Q: A tryptophan sits in a loop of our target, at a site it shares with several phenylalanines. The target is the minimal metalloprotease-like domain of a predicted Zn-dependent protease from Alphaproteobacteria.

Its sequence is: MTDAARFHDIAQRTVAGFPDPFRTGAQNVLVRVVDWPPQDILHDMQISNPLELTGMYDGVPMTQKSFADPAPFPDTVWLFREPILNEWRDRGDIELDDLIAHVTVHEFAHHFGWSDDDIAAIDRWWE

The starting minibinder, of 88 residues, is: MSKEEAEEELELRAEELREAAEEYEKVKREFERISEENFEKIEKTDDDEEVKKLLKIIEKAYKKLMQKFQAFFLAWVKYIAALERAQR

The predicted pose of the binder on its target:
Amino acid sequence: MTDAARFHDIAQRTVAGFPDPFRTGAQNVLVRVVDWPPQDILHDMQISNPLELTGMYDGVPMTQKSFADPAPFPDTVWLFREPILNEWRDRGDIELDDLIAHVTVHEFAHHFGWSDDDIAAIDRWWE
Amino acid sequence: MSKEEAEEELELRAEELREAAEEYEKVKREFERISEENFEKIEKTDDDEEVKKLLKIIEKAYKKLMQKFQAFFLAWVKYIAALERAQR
């Protein structure tokens, strides 16, 4: 089984496991899996070590959507396979599928309008 | 963490989840009422400025609902994490 296909399957199953109203709120968000964060993203975020970026939300959070000026592009959750695998190996105390699910929930938290502080609290809870 | 501590946390998160769900449902009903009333007014007017005003009222109610949606999602994540810890 390809590693990227596994990541995508686990992420999709994670979203499918959200209860309503969260599953409905997530239904139009694309989930994409690539091996590495793109260089332009790392540059824009001023990240020198690509292993530091396990995922990313690219979109307008639900709390910030506008009826008068809807975004012209779909919201997307990105998972970065090699950084996630690196974190999984470094931790040694978590199943890979669970880590993928936790990263997925983290990035969807951005879609649901979470502050950076709230998201940091979520990360500490999966630890 | 002891088993007793994990079970106490799970009970706390379950209570917080129920409260967040109730608050969300309350605000959802308020949003639905406001949305229905103001879209009916929009249908009855050709005044562009009145339409803009009515849409802002609906948008304000929507943003309040999305804040409760956000809090409800947090409570759910906290509960699921607590449940996983209690089952270890």
């Amino acid at each position: 089984m390809t590693d990227a296909a596994r990541f995508h399957d686990i992420a999709q199953r994670t979203v499918a496991g959200f209860p309503d109203p969260f599953r409905t709120g997530a239904q139009n968000v694309l989930v994409r899996v690539v091996d590495w964060p793109p260089q332009d993203i790392l540059h824009d975020m001023q990240i020198s070590n690509p292993l530091e970026l396990t995922g990313m939300y690219d979109g307008v959070p639900m709390t910030q959507k506008s009826f008068a000026d809807p975004a012209p592009f779909p919201d997307t959750v990105w998972l970065f396979r090699e950084p996630i695998l690196n974190e999984w190996r470094d931790r040694g105390d978590i199943e890979l599928d669970d880590l993928i699910a936790h990263v997925t929930v983290h990035e969807f938290a951005h879609h649901f309008g979470w502050s950076d502080d709230d998201i940091a609290a979520i990360d500490r809870w999966w630890e | 963490m002891s088993k007793e501590e994990a079970e106490e946390e799970l009970e706390l998160r379950a209570e917080e989840l129920r409260e967040a769900a109730e608050e969300y449902e309350k605000v959802k009903r308020e949003f639905e009422r406001i949305s229905e009333e103001n879209f009916e007014k929009i249908e009855k007017t050709d005044d562009d400025e009145e339409v803009k005003k009515l849409l802002k009222i609906i948008e304000k109610a929507y943003k309040k609902l999305m804040q409760k949606f956000q809090a409800f999602f947090l409570a759910w994540v906290k509960y699921i994490a607590a449940l996983e810890r209690a089952q270890r």

How are changes to the binder judged?

A: Structures and binding outcomes alike are computed, not measured. Each variant is compared with the template, the best design so far.

Q: If we make Y24I+F72W, do we lose affinity?

A: Yes, predicted affinity falls sharply. In the template, binder Y24 and F72 both rest against target P21, and F72 also meets target F22. The variant cannot be placed reliably, so contacts cannot show which change is responsible.

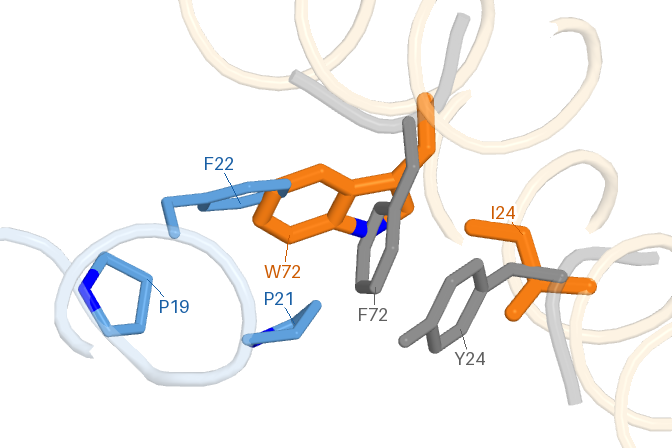
Y24I+F72W laid onto the template's pose near target P19, P21 and F22, with old side chains gray, new ones orange and target residues blue. These views use one predicted model apiece and draw its polar contacts as dashes; only those that persist from model to model count as bonds in the text.

Q: Does F73V+E84D+R85F leave binding unchanged?

A: No, predicted binding drops steeply, with no dependable pose. Binder F73 lies among target F22, A109, F112 and W114, a space valine probably underfills. But R85F also removes a hydrogen bond to the target's W125 backbone, so the cause is uncertain.

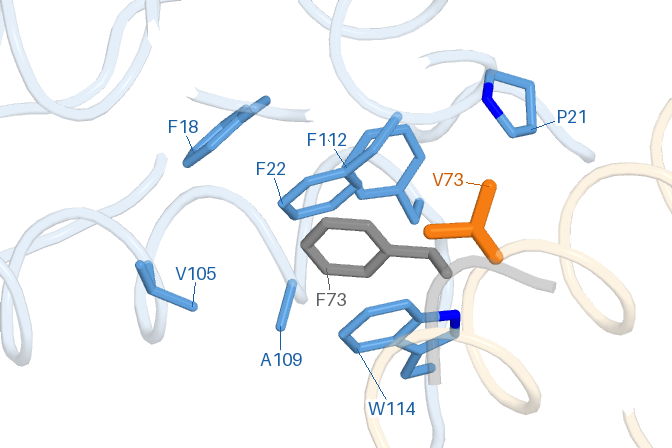
F73V among target F22, A109, F112 and W114.

Q: Predict the outcome of E59D+Q70G+L74M on complex formation.

A: It is predicted to be favoured, and this becomes the template. Binder D59 hydrogen-bonds to the backbone of target F67, where glutamate only made contact. G70 trades glutamine's bond to target G113 for a backbone bond to target W114. M74 keeps target W114 but leaves I122, while binder V77 gains target W125. No single change can take the credit.

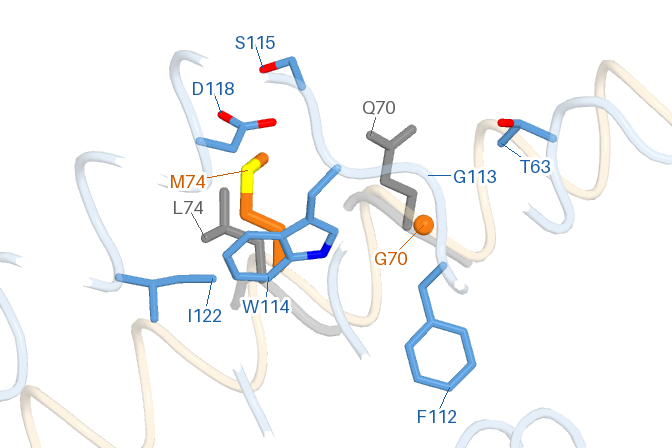
Q70G+L74M near target G113, W114 and I122.

Q: Tell me whether F73Y+E84L binds better or worse than the template.

A: Neither; predicted binding looks about equal, so the template stays. Binder Y73 keeps the ring's contacts, adds target F108 and hydrogen-bonds to the target's V105 backbone. L84 makes no lasting contact, and at target W125 a bond from binder R85 replaces V77's packing. The pocket seems to tolerate a hydroxyl.

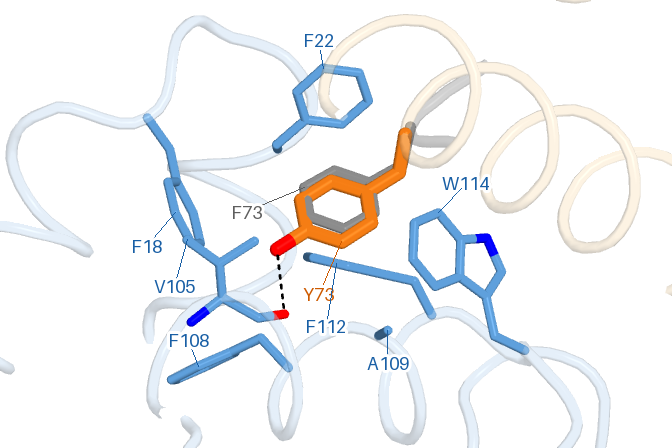
F73Y among target F18, F22, V105, F108 and F112.

Q: Does F69P+F72L sacrifice binding strength?

A: Yes, much predicted strength is lost, and no reliable pose emerges. Binder F69 touches target P21, F22, M62 and F112, with F72 sharing the first two. Both rings go, and proline probably distorts the binder's second helix.

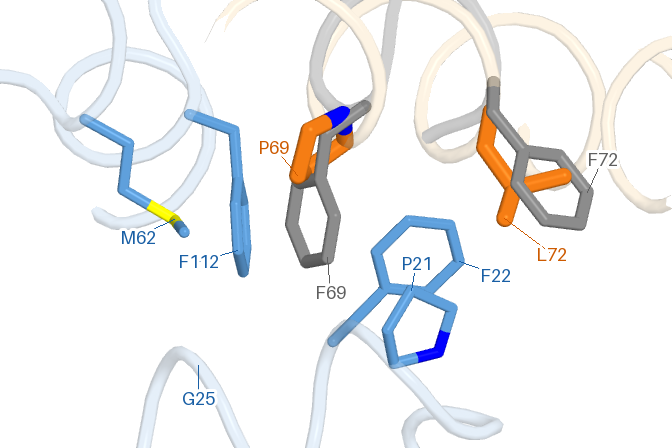
F69P+F72L near target P21, F22, M62 and F112.

Q: If we make F39L+G70D+M74L, do we lose affinity?

A: Yes, modelled affinity falls. Binder D70 and L74 still engage target W114, and position 39 stays off the interface, but binder F73 loses target F18. A charge beside this largely nonpolar patch may be costly.

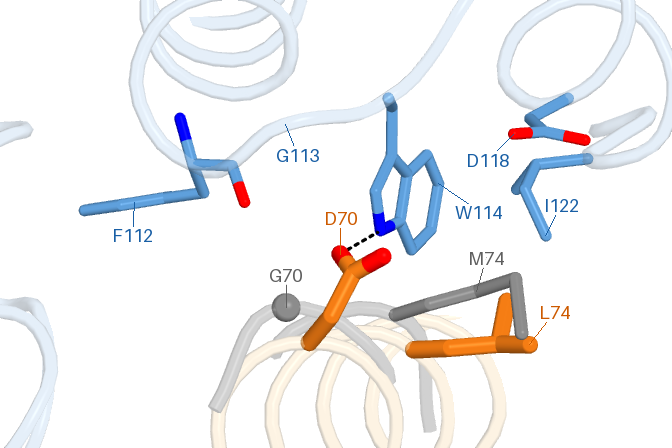
G70D+M74L near target F112, G113 and W114.

Q: Does F39M+I58Y leave binding unchanged?

A: Yes, it is predicted to be about the same, and neither change is kept. Binder Y58 leans on target F67 as isoleucine does, while M39, in the first helix, finds no stable partner.

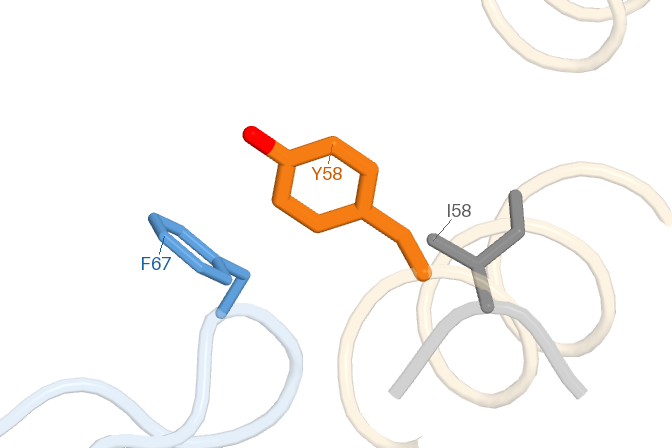
I58Y beside target F67.

Q: Predict how M74W+A81M affects complex formation.

A: It is predicted to be disfavoured. Binder W74 reaches beyond target W114 to A109, I119 and I122. M81 keeps alanine's contact with target W125, but binder V77 loses its own. The added bulk may disturb how the helix sits.

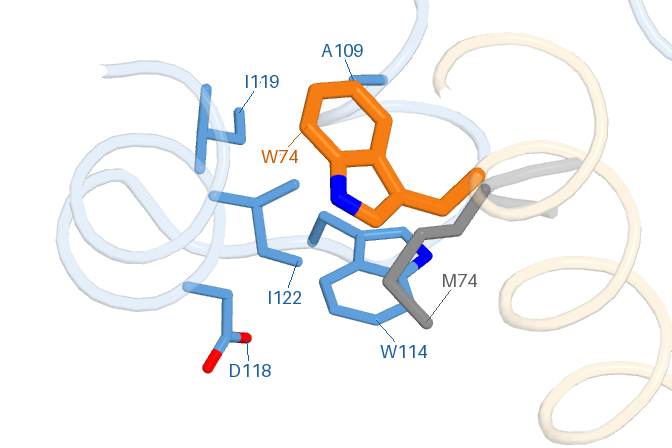
M74W among target A109, W114, I119 and I122.

Q: Is binding better or worse with L65A+F69L?

A: Far better in the prediction, making this the template. Binder L69 touches the same target residues as phenylalanine, P21, F22, M62 and F112, and position 65 has no consistent contact either way. The contacts don't explain the gain; leucine may fit more comfortably, or alanine may help the binder's helices settle.

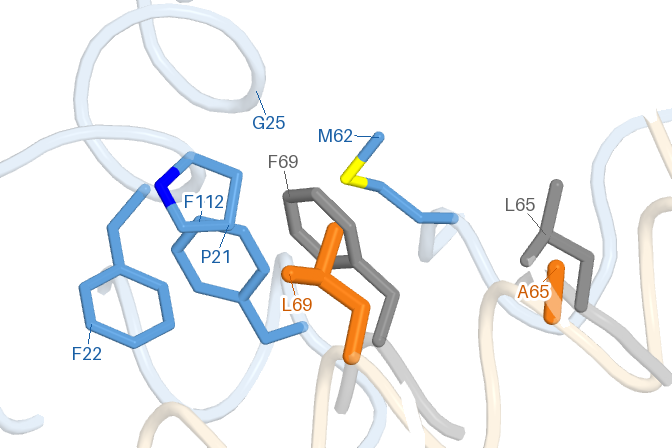
L65A+F69L with target P21, F22, M62 and F112.

Q: Does L69S+A81G sacrifice binding strength?

A: Yes, the predicted loss is large. Binder S69 gives up leucine's contacts and only grazes target F22, while G81 hardly reaches target W125. Serine is probably too small and polar here, and glycine may loosen the helix.

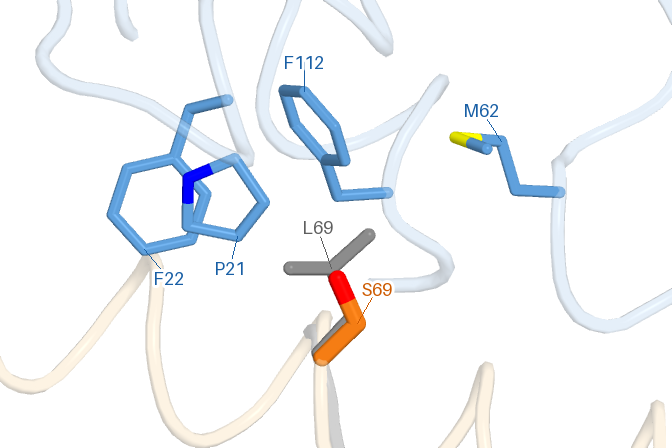
L69S near target P21, F22, M62 and F112.

Q: If we make F72Y+F73Q+K78S, do we lose affinity?

A: Yes, computed affinity falls a long way. Binder Y72 retains target P21 and F22, but Q73 loses target F18 and A109, and S78 lets go of target I122. Glutamine's new hydrogen bond to target W114 seems poor compensation for a buried ring.

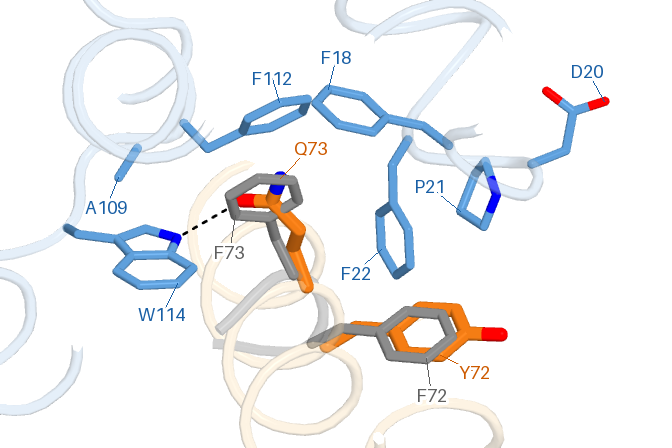
F72Y+F73Q near target F18, P21, F22, F112 and W114.

Q: Does F39Y+Q67R leave binding unchanged?

A: Yes, modelled binding is about level, so the template stands. Binder R67 settles against target T63, which glutamine only brushes. Binder F39 touches target F67 in this template, and tyrosine weakens that contact. The effects may be small or may cancel.

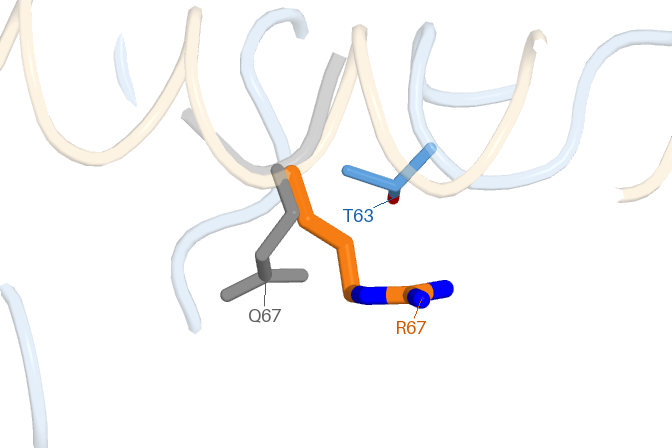
Q67R beside target T63.

Q: Predict the effect of F72I+W76E on complex formation.

A: It is predicted to be strongly disfavoured, without a trustworthy pose. Binder F72 and W76 together cover target F18, P19, P21 and F22. A smaller branched side chain and a charged one probably cannot replace rings lying against prolines and phenylalanines.

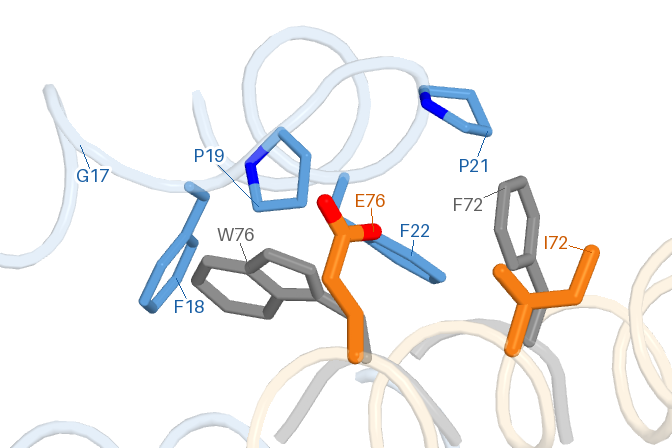
F72I+W76E near target F18, P19, P21 and F22.

Q: Tell me whether M66N+G70L binds better or worse.

A: Better, by prediction, and it becomes the template. Binder N66 loses methionine's contact with target T63 but hydrogen-bonds to the target's M62 backbone. L70 replaces glycine's backbone bond with packing against target T63, F112, G113 and W114. Binder Y62 gains target K65, although binder L69, V77 and A81 shed contacts. Either the new bond or the filled space could explain the gain.

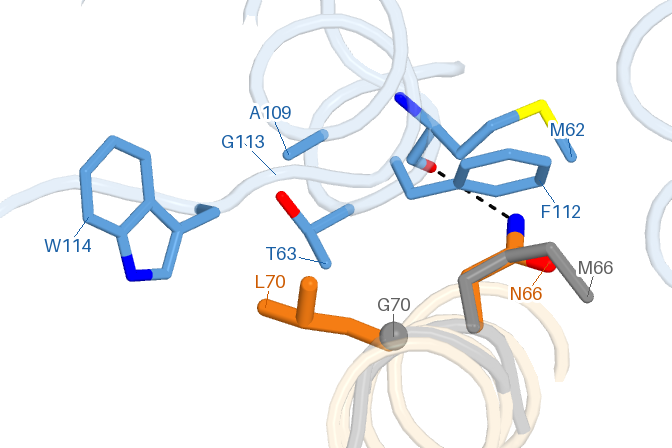
M66N+G70L near target M62, T63, F112, G113 and W114.

Q: Does D59Q+L69W sacrifice binding strength?

A: Yes, predicted strength drops greatly, and the binder has no convincing placement. Binder D59 hydrogen-bonds to target S66 and the backbone of F67 and A68. Glutamine may miss that geometry, and tryptophan may crowd leucine's place against target P21, F22 and F112.

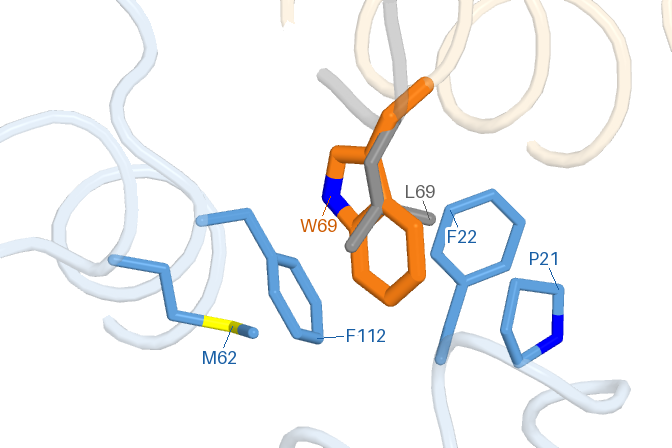
L69W near target P21, F22, M62 and F112.

Q: If we make L55P+L69V, do we lose affinity?

A: Yes, expected affinity is far lower. Binder V69 keeps target F22 and F112 but misses P21. P55 nearly loses leucine's contact with target A68, and binder F31 leaves target F67. Valine's shorter reach and proline's strain on the helix are both plausible causes.

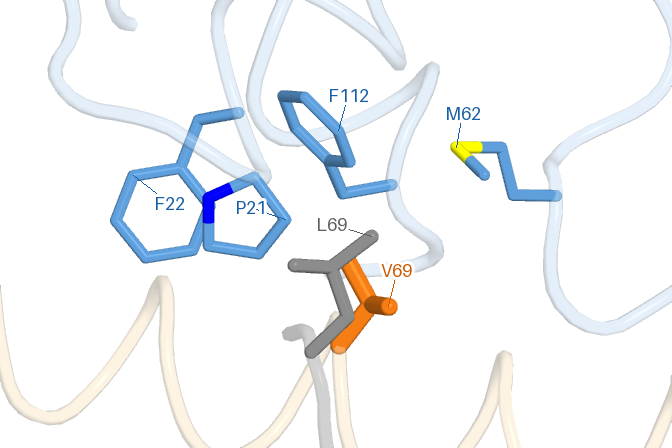
L69V near target P21, F22 and F112.

Q: Does I58T+L70I leave binding unchanged?

A: No, predicted binding goes far down, leaving no reliable pose to inspect. Threonine at binder 58 offers target F67 less nonpolar surface, and isoleucine, branching nearer the backbone than leucine, may fit poorly against target G113 and W114. Either could matter.

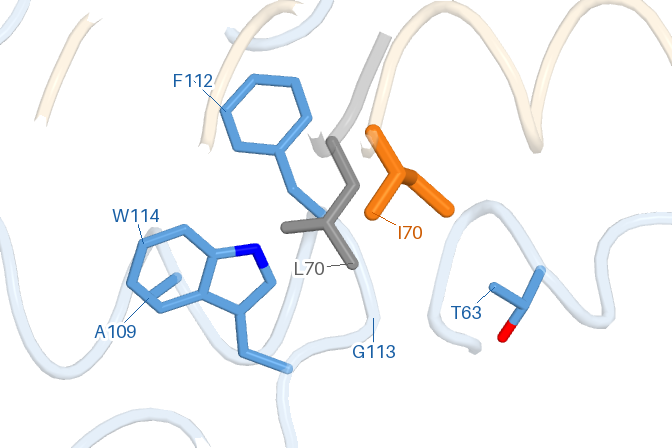
L70I near target T63, F112, G113 and W114.

Q: Which design comes out best overall?

A: The template carrying E59D+L65A+M66N+F69L+Q70L+L74M. It is predicted to bind far better than the start, with a confidently modelled interface.

Its sequence is: MSKEEAEEELELRAEELREAAEEYEKVKREFERISEENFEKIEKTDDDEEVKKLLKIIDKAYKKANQKLLAFFMAWVKYIAALERAQR

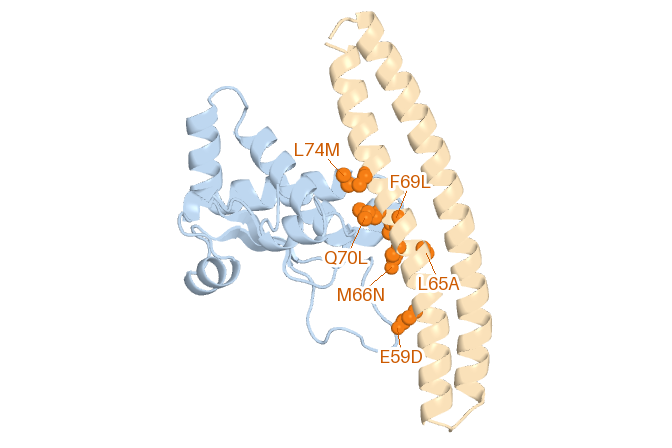
The whole final complex, with the target pale blue, the binder pale orange and side chains that differ from the start as orange spheres.

Q: What does this target want from a binder?

A: The predictions favour a nonpolar helix face against target F18, P19, P21, F22, F112 and W114. On the binder, that means leucines at 69 and 70, aromatic rings at 72, 73 and 76, and methionine at 74. Along the target loop from M62 to A68, they favour short polar side chains that bond to its backbone, binder D59 and N66, with binder F31, F39, I58 and Y62 surrounding target F67.

Because the changes come in groups, each preference is an inference. The predictions argue against prolines in the binding helix, removing those aromatic rings, placing acids at 70 or 76, and forcing tryptophan into 69 or 74. Shape seems to count too, since even valine at 69 and isoleucine at 70 appear only in much poorer variants.